Shaping a minibinder against a Methylacidiphilum tetraphosphatase

The target is a bis(5'-nucleosidyl)-tetraphosphatase from Methylacidiphilum, or possibly one domain of it. The site is made mostly of loops and strands, where tyrosines and a leucine sit among charged side chains, many of them positive. All structures and binding outcomes here come from computation, and none has been measured.

Target sequence: MRKITRAAGFVIYKEEKGKPLYLLLRAYRNWDFPKGTIQSGESDFEAALRETEEETALNCFEFPFNQESKETDFYSKGKISKFFIAKLKEGEPVLRPSPELGRAEHHEWRWVNFEEALKLLPTHLIPILQWANARICSIETQKEEA

Starting 74-residue minibinder: NLSPAERREREFWRTVKRYRRALHAKARQGSPGGAREQERTIARHEAYFDANPDLVADMDASDLYGPEGLDEDD

Here is the predicted structure of the unmutated complex.
Amino acid sequence: MRKITRAAGFVIYKEEKGKPLYLLLRAYRNWDFPKGTIQSGESDFEAALRETEEETALNCFEFPFNQESKETDFYSKGKISKFFIAKLKEGEPVLRPSPELGRAEHHEWRWVNFEEALKLLPTHLIPILQWANARICSIETQKEEA
Amino acid sequence: NLSPAERREREFWRTVKRYRRALHAKARQGSPGGAREQERTIARHEAYFDANPDLVADMDASDLYGPEGLDEDD
């Protein structure tokens, strides 16, 4: 039976001059959103919050889209990741060493605009980014028209 | 039997597992000599990843730096 690994995370954004910047994390040569494996006894949203704080020390968010989410297709031999959208209110990422390895699991963090995120992210995350960007930009349009 | 592409992919994921195990083994070493052996293994596998960027593209941080027992049943 094929083993399926489920993770949860956030597309974290902040606004700069009315445009979103997205938080990406790099491990080795691979860029990703903050995420991690869902544990027994927690919801997907709880897992996303826990993993985000563990990986980035960030915990001060708004959720303009509540718990609306999008999943990747299956990737990497049976992985699926679910993402919510979080607007960062305050804080800067801190990449803390893991207890087991004594080093951070990620090497770098970066705030990037949509176009740069398209260039950095792997194929399976492109639909996630596009979805989040479309949702965020639709709020901007609604604000301008109201 | 597996196709050449399937054999290549299987060997890749076995190498990812060996890499992660070598990192954990290095972290447990109390001596520079023990750590140095694991460093050589780590470097060899990083060279392999650099030679196979198409396979690397879908890795997560946890594949490389997650718990030692991730995907144990290989």
């Amino acid at each position: 039976m094929r083993k399926i690994t489920r993770a949860a995370g956030f597309v974290i954004y902040k606004e700069e001059k009315g445009k979103p910047l997205y938080l990406l994390l790099r491990a080795y040569r691979n860029w990703d959103f903050p995420k991690g494996t869902i544990q027994s006894g927690e919801s997907d949203f709880e897992a996303a919050l826990r993993e985000t704080e563990e990986e980035t020390a960030l915990n001060c968010f708004e959720f303009p889209f509540n718990q609306e989410s999008k999943e990747t297709d299956f990737y990497s031999k049976g992985k699926i990741s679910k993402f919510f959208i979080a607007k960062l209110k305050e804080g800067e990422p801190v990449l803390r060493p893991s207890p087991e390895l004594g080093r951070a699991e990620h090497h770098e963090w970066r705030w990037v605009n949509f176009e740069e995120a398209l260039k950095l992210l792997p194929t399976h995350l492109i639909p996630i980014l596009q979805w989040a960007n479309a949702r965020i930009c639709s709020i901007e349009t609604q604000k301008e028209e109201a | 039997n597996l196709s050449p592409a399937e054999r290549r992919e299987r060997e890749f994921w076995r190498t990812v597992k060996r890499y992660r195990r070598a990192l954990h083994a290095k972290a447990r070493q109390g001596s520079p000599g023990g750590a140095r052996e694991q460093e050589r293994t780590i470097a060899r596998h990083e060279a392999y990843f650099d030679a196979n960027p198409d396979l690397v593209a879908d890795m997560d941080a946890s594949d490389l730096y997650g718990p030692e027992g991730l995907d144990e049943d290989d």

At the start, binder helix 1 rests on target S76, K77, E100 and L101. Helices 2, 3 and 4 gather around target Y28, while binder D60, in the loop before helix 4, pairs with target K35 and K79. Each mutant is made from the best design so far, called the working design, and compared with it.

Problem: What happens with W13→R in helix 1 and R44→Q in helix 2?

Solution: Predicted binding is reduced, and neither edit is kept. Binder W13 lies against target S76 and K77, which the arginine only grazes, and binder D60 loses its hold on target Y75. Position 44 has no lasting contact in either form. Losing the broad tryptophan ring may matter, but the paired edits leave the cause open.

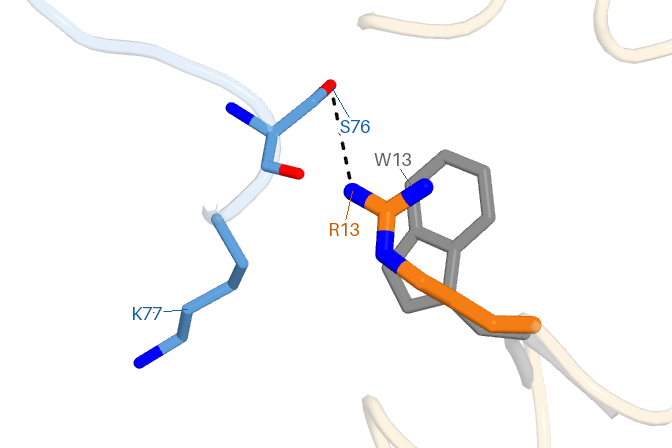
Binder W13→R beside target S76 and K77, with the old side chain gray, the new one orange and target residues blue. Only one of the repeated predictions is pictured each time, with dashes for its possible hydrogen bonds; a bond that most other predictions lack is treated as absent in the text.

Problem: How do F49→L and A51→R, both in helix 2, fare?

Solution: Predicted binding is essentially unchanged, so the working design stays. The smaller leucine gives up most of the phenylalanine's packing against target Y28, while position 51 remains out of steady contact. Binder D58 gains a hydrogen bond to the backbone of target S76, which may offset the loss.

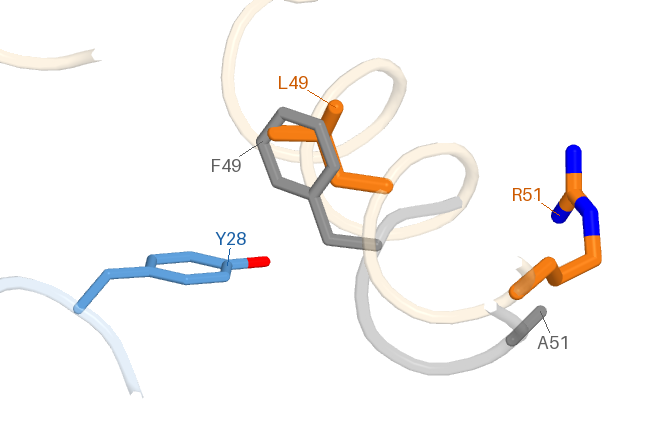
Binder F49→L and A51→R, shown with target Y28.

Problem: What follows from E9→D in helix 1 and L64→I in helix 4?

Solution: The calculation disfavors the pair, and it is dropped. Binder D9 forms a salt bridge with target K77, where E9 simply packed, and I64 meets target Y28 as leucine did. The backbone of binder E46 loses its hydrogen bond to Y28, but binder Y65 gains contacts. These mixed changes do not clearly explain the result.

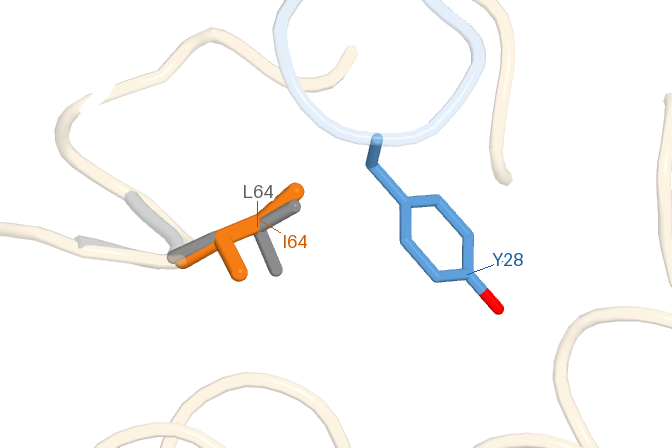
Binder L64→I next to target Y28.

Problem: What about W13→N in helix 1 with D50→Q in helix 2?

Solution: This mutant comes out behind in the prediction and is set aside. The short asparagine loses the tryptophan's packing against target S76 and K77. Binder D50 had a hydrogen bond to target Y28 and a salt bridge to target R29, and neutral glutamine keeps neither. Binder E46 also lets go of Y28, so several losses could contribute.

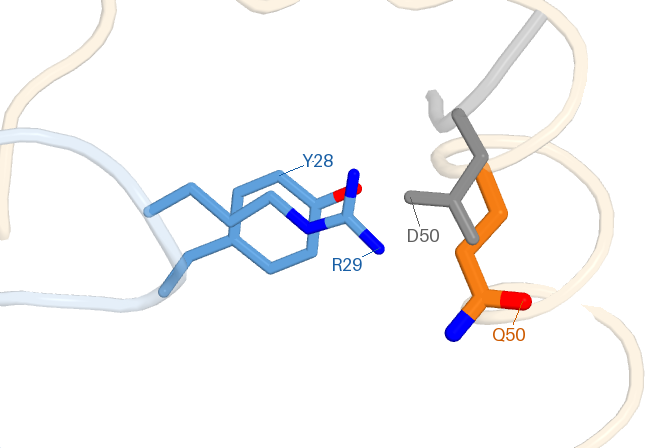
Binder D50→Q with target Y28 and R29.

Problem: How does the design respond to H24→Y in helix 1 and L64→I in helix 4?

Solution: The combination is computed to be unfavorable and is not kept. Both positions retain their partners, target E100 and L101 for Y24 and target Y28 for I64. Elsewhere, hydrogen bonds shift, with binder E46 and D50 losing theirs to Y28. Isoleucine branches closer to the backbone than leucine and may suit this helix less well, though neither mutant containing I64 isolates it.

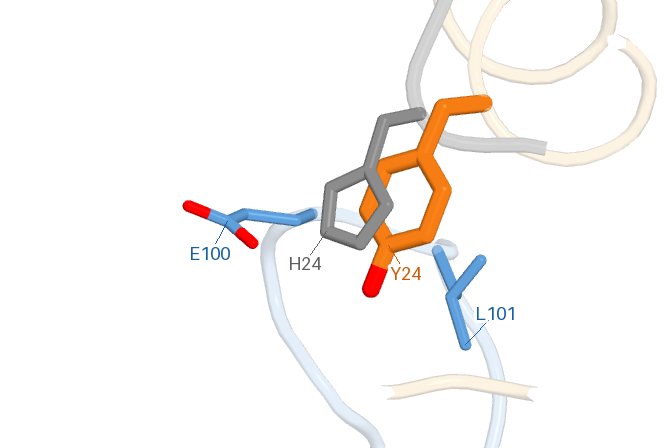
Binder H24→Y beside target E100 and L101.

Problem: What does W13→R in helix 1 do alongside P67→S, in the loop after helix 4?

Solution: Predicted binding is improved, and both edits enter the working design. R13 trades the tryptophan's packing for a place near the like charge of target K77, and S67 only brushes target E100, as proline did. New hydrogen bonds link the binder's D50 backbone to target Y28, binder Y65 to the Y28 backbone, and binder D58 to the target's S76 backbone, although other contacts are lost. Removing a rigid proline may let the binder settle differently. Since W13→R also appeared in a disfavored mutant, arginine cannot simply take the credit.

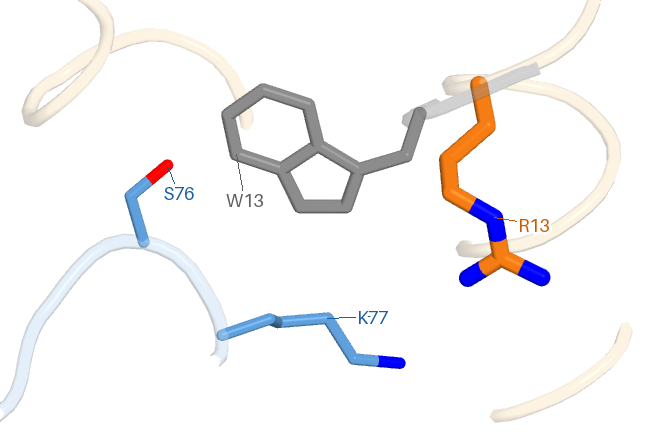
Binder W13→R near target S76 and K77.

Problem: What is the effect of D58→K, in the loop between helices 3 and 4?

Solution: Lysine is disfavored by the calculation, so D58 stays. The aspartate nestles against target S76 and accepts a hydrogen bond from its backbone, whereas lysine only skims target Y75 and S76. A long, positive side chain cannot accept that bond, which plausibly explains the setback.

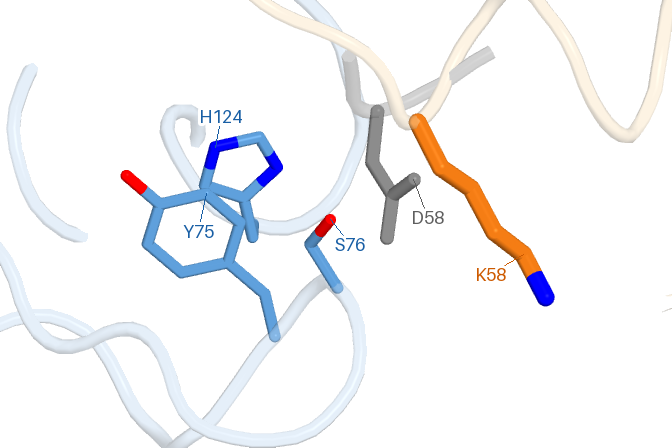
Binder D58→K with target Y75, S76 and H124.

Problem: How does an aromatic residue, D58→Y, fare in the same loop?

Solution: It comes out behind in the prediction and is discarded. Tyrosine finds new packing against target Y75 and H124 but abandons target S76. The added ring surface apparently does not repay the loss of the short polar link.

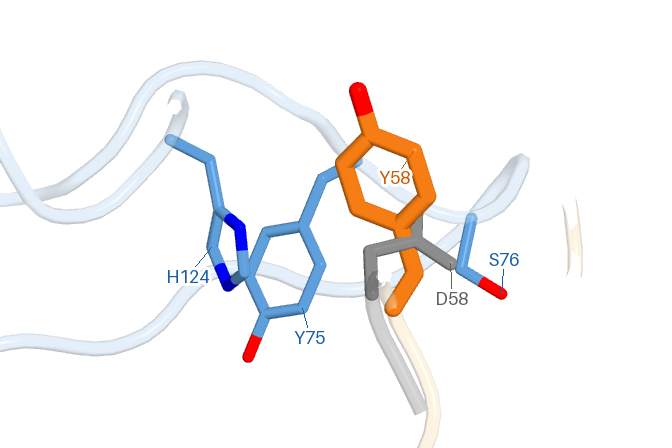
Binder D58→Y among target Y75, S76 and H124.

Problem: What comes of R13→Q and L23→F, both in helix 1?

Solution: Predicted binding is reduced, leaving the working design as it was. Glutamine removes the positive charge near target K77 but makes no steady contact of its own. F23, like the leucine before it, hardly reaches target L101 and R103. The contacts offer no clear reason for the decline.

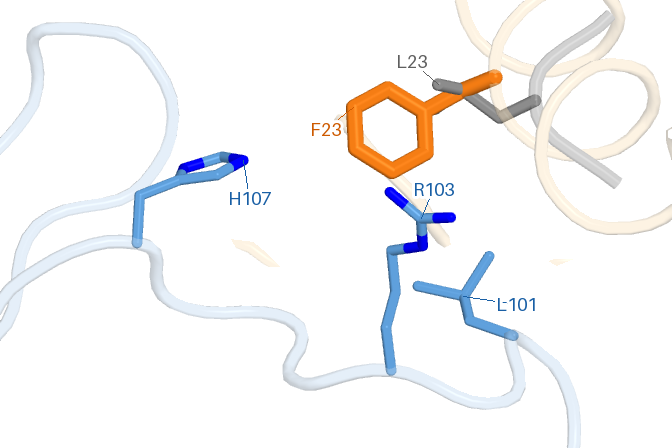
Binder L23→F with target L101, R103 and H107.

Problem: What happens with A57→L in helix 3 and Y65→Q in helix 4?

Solution: The calculation strongly disfavors this mutant, and it is dropped. It cannot be placed reliably on the target, so only the old contacts are informative. Binder Y65 lay against target A27, L101 and E105 and hydrogen-bonded to H107 and the Y28 backbone, while binder A57 just grazed target N30 and P122. Losing the well-connected ring is a plausible cause, though extra bulk at 57 could also contribute.

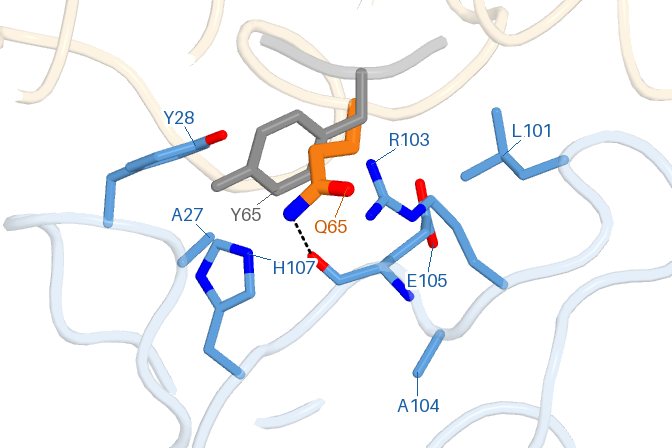
Binder Y65→Q amid target residues including A27, Y28, L101, E105 and H107.

Problem: What does a neutral amide, D58→Q, do in the loop after helix 3?

Solution: The edit is computed to be unfavorable and is not adopted. Glutamine can accept hydrogen bonds, yet here it loses the one from the target's S76 backbone and sits only loosely by Y75 and S76. Polarity alone seems insufficient, suggesting that the aspartate's charge or length matters.

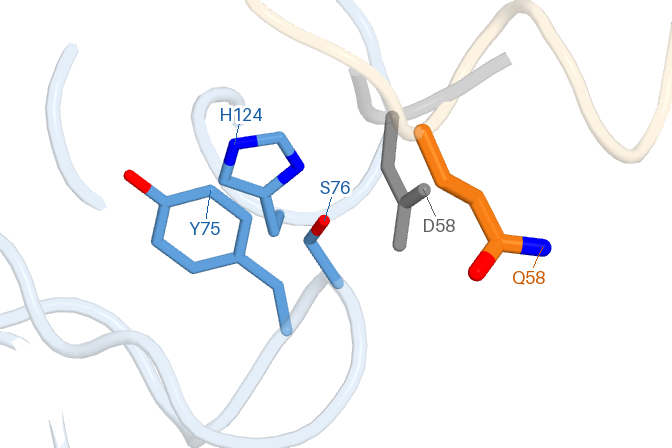
Binder D58→Q near target Y75, S76 and H124.

Problem: How do the neighboring helix 4 edits L64→K and Y65→W turn out?

Solution: Predicted binding is greatly reduced, and both are rejected. No dependable bound arrangement emerges. Lysine puts a charge where leucine covered target Y28, and tryptophan brings a larger ring without the tyrosine hydroxyl that can bond to target H107. Either could upset the fit of this helix.

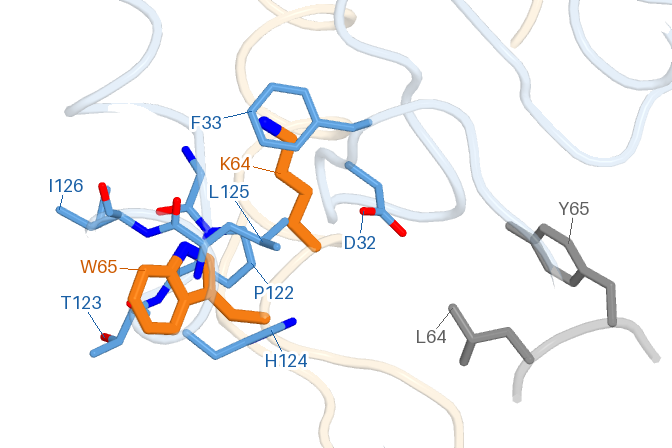
Binder Y65→W and L64→K, overlaid on the earlier design's pose, with target residues including D32, F33, P122 and H124.

Problem: What about A57→P in helix 3 with M59→L in the following loop?

Solution: The pair comes out far behind in the prediction and is not carried forward. Its position on the target is uncertain. In the working design, A57 lies at the edge of target N30 and P122, and the M59 backbone hydrogen-bonds to N30. Proline restricts the backbone and might distort this stretch, but its effect cannot be separated from that of the branched leucine.

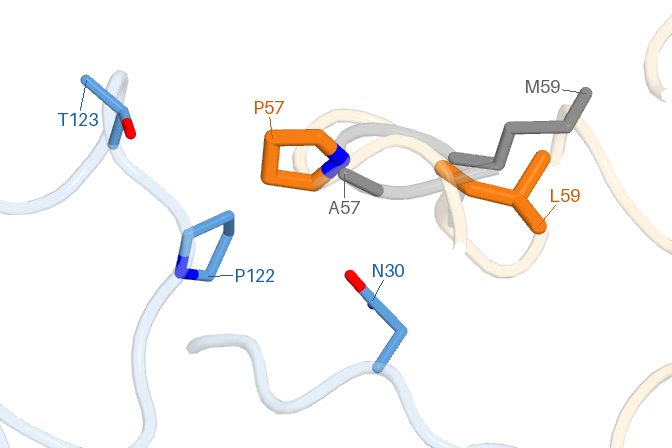
Binder M59→L and A57→P with target N30, P122 and T123.

Problem: What difference does I42→L make in helix 2?

Solution: The calculation favors it, and L42 joins the working design. Isoleucine had no steady contact, while leucine just reaches target R103. Binder Q38 gains a hydrogen bond to the target's L101 backbone, and binder E46 and D50 settle against target Y28 as L64 and Y65 lose contacts there. With so little direct contact, leucine may help mainly by adjusting how helix 2 sits.

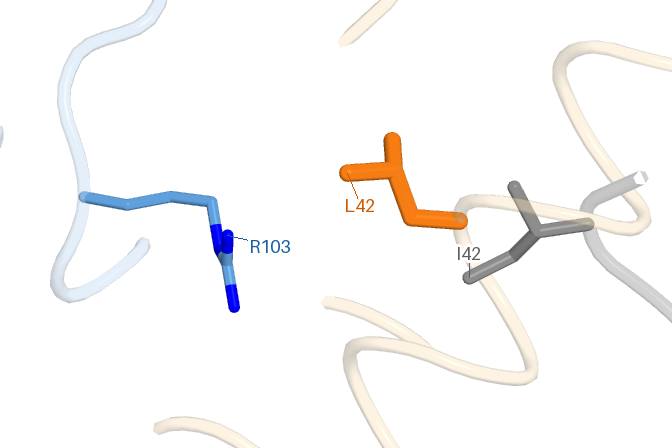
Binder I42→L beside target R103.

Problem: What follows from E46→Q in helix 2 and D60→F in the loop before helix 4?

Solution: This mutant is computed to be highly unfavorable and is discarded. It has no trustworthy placement on the target. Binder E46 had rested on target Y28, and binder D60 formed salt bridges with target K35 and K79, despite the nearby negative charge of target D32. Phenylalanine cannot pair with those lysines, making it the likelier culprit, though the edits are not tested separately.

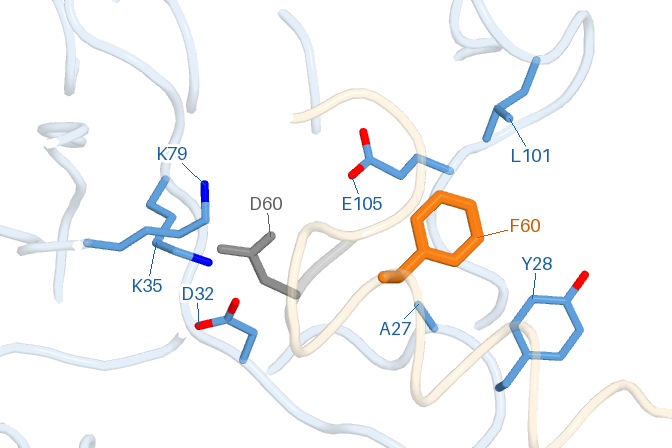
Binder D60→F with target residues including D32, K35 and K79.

Problem: How does K26→Y in helix 1 fare together with F49→L in helix 2?

Solution: The mutant comes out ahead in the prediction, and both edits are kept. Position 26 has no steady contact before or after. L49 preserves the packing against target Y28 and adds a hydrogen bond to it through the binder backbone. Binder L64 returns to Y28, and L42 now rests on target R103. F49→L was earlier part of a neutral pair, so the gain may depend on Y26 or on the edits adopted since.

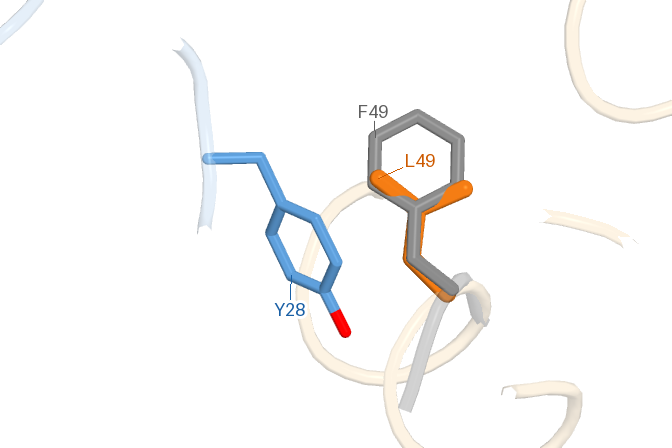
Binder F49→L next to target Y28.

Problem: What happens with E46→R in helix 2 and D58→E in the loop after helix 3?

Solution: Predicted binding is about the same, and the working design is retained. R46 still leans on target Y28, although it brings a positive charge near target R29. E58 loses the aspartate's packing but preserves the hydrogen bond to the target's S76 backbone. This fits a preference for a carboxylate at 58, with the caveat that the two edits could offset each other.

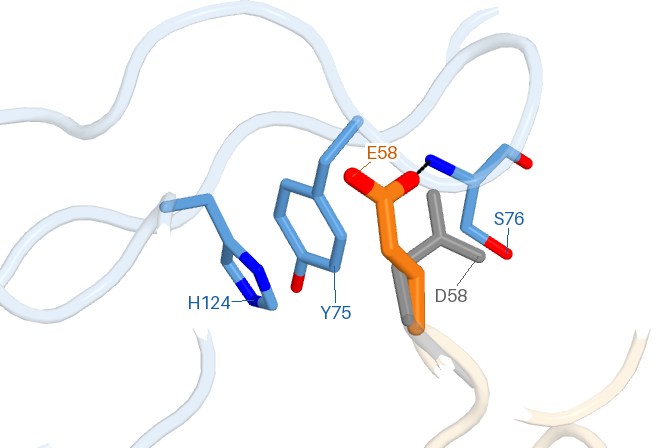
Binder D58→E with target Y75, S76 and H124.

The best design overall carries W13→R, K26→Y, I42→L, F49→L and P67→S. It comes out far ahead of the start in the prediction, and its interface is modelled with confidence.

Final sequence: NLSPAERREREFRRTVKRYRRALHAYARQGSPGGAREQERTLARHEAYLDANPDLVADMDASDLYGSEGLDEDD

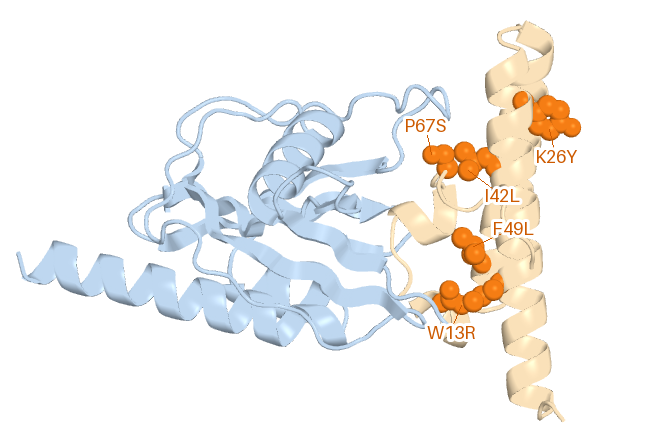
The final complex, with the target pale blue, the binder pale orange and side chains that differ from the start as orange spheres.

Against this target, the predictions favor a binder that surrounds target Y28 and offers acidic side chains to the site's positive charges. Nonpolar binder residues L49, V56 and L64 cover that tyrosine, and D50 hydrogen-bonds to it while pairing with target R29. Binder D60 meets target K35 and K79, with binder D63 also reaching K79. The clearest single-position evidence is at binder 58, where aspartate bonds to the target's S76 backbone and is favored over lysine, tyrosine and glutamine, while glutamate appears tolerable.

The predictions also favor leucine at binder 42, beside target R103, and keeping tyrosine at 65, against target A27, E105 and H107. The main cautions come from paired edits, so individual blame is uncertain. Predicted binding falls furthest in mutants that replace Y65, put an aromatic ring at 60, charge position 64, or bring bulk or proline to 57.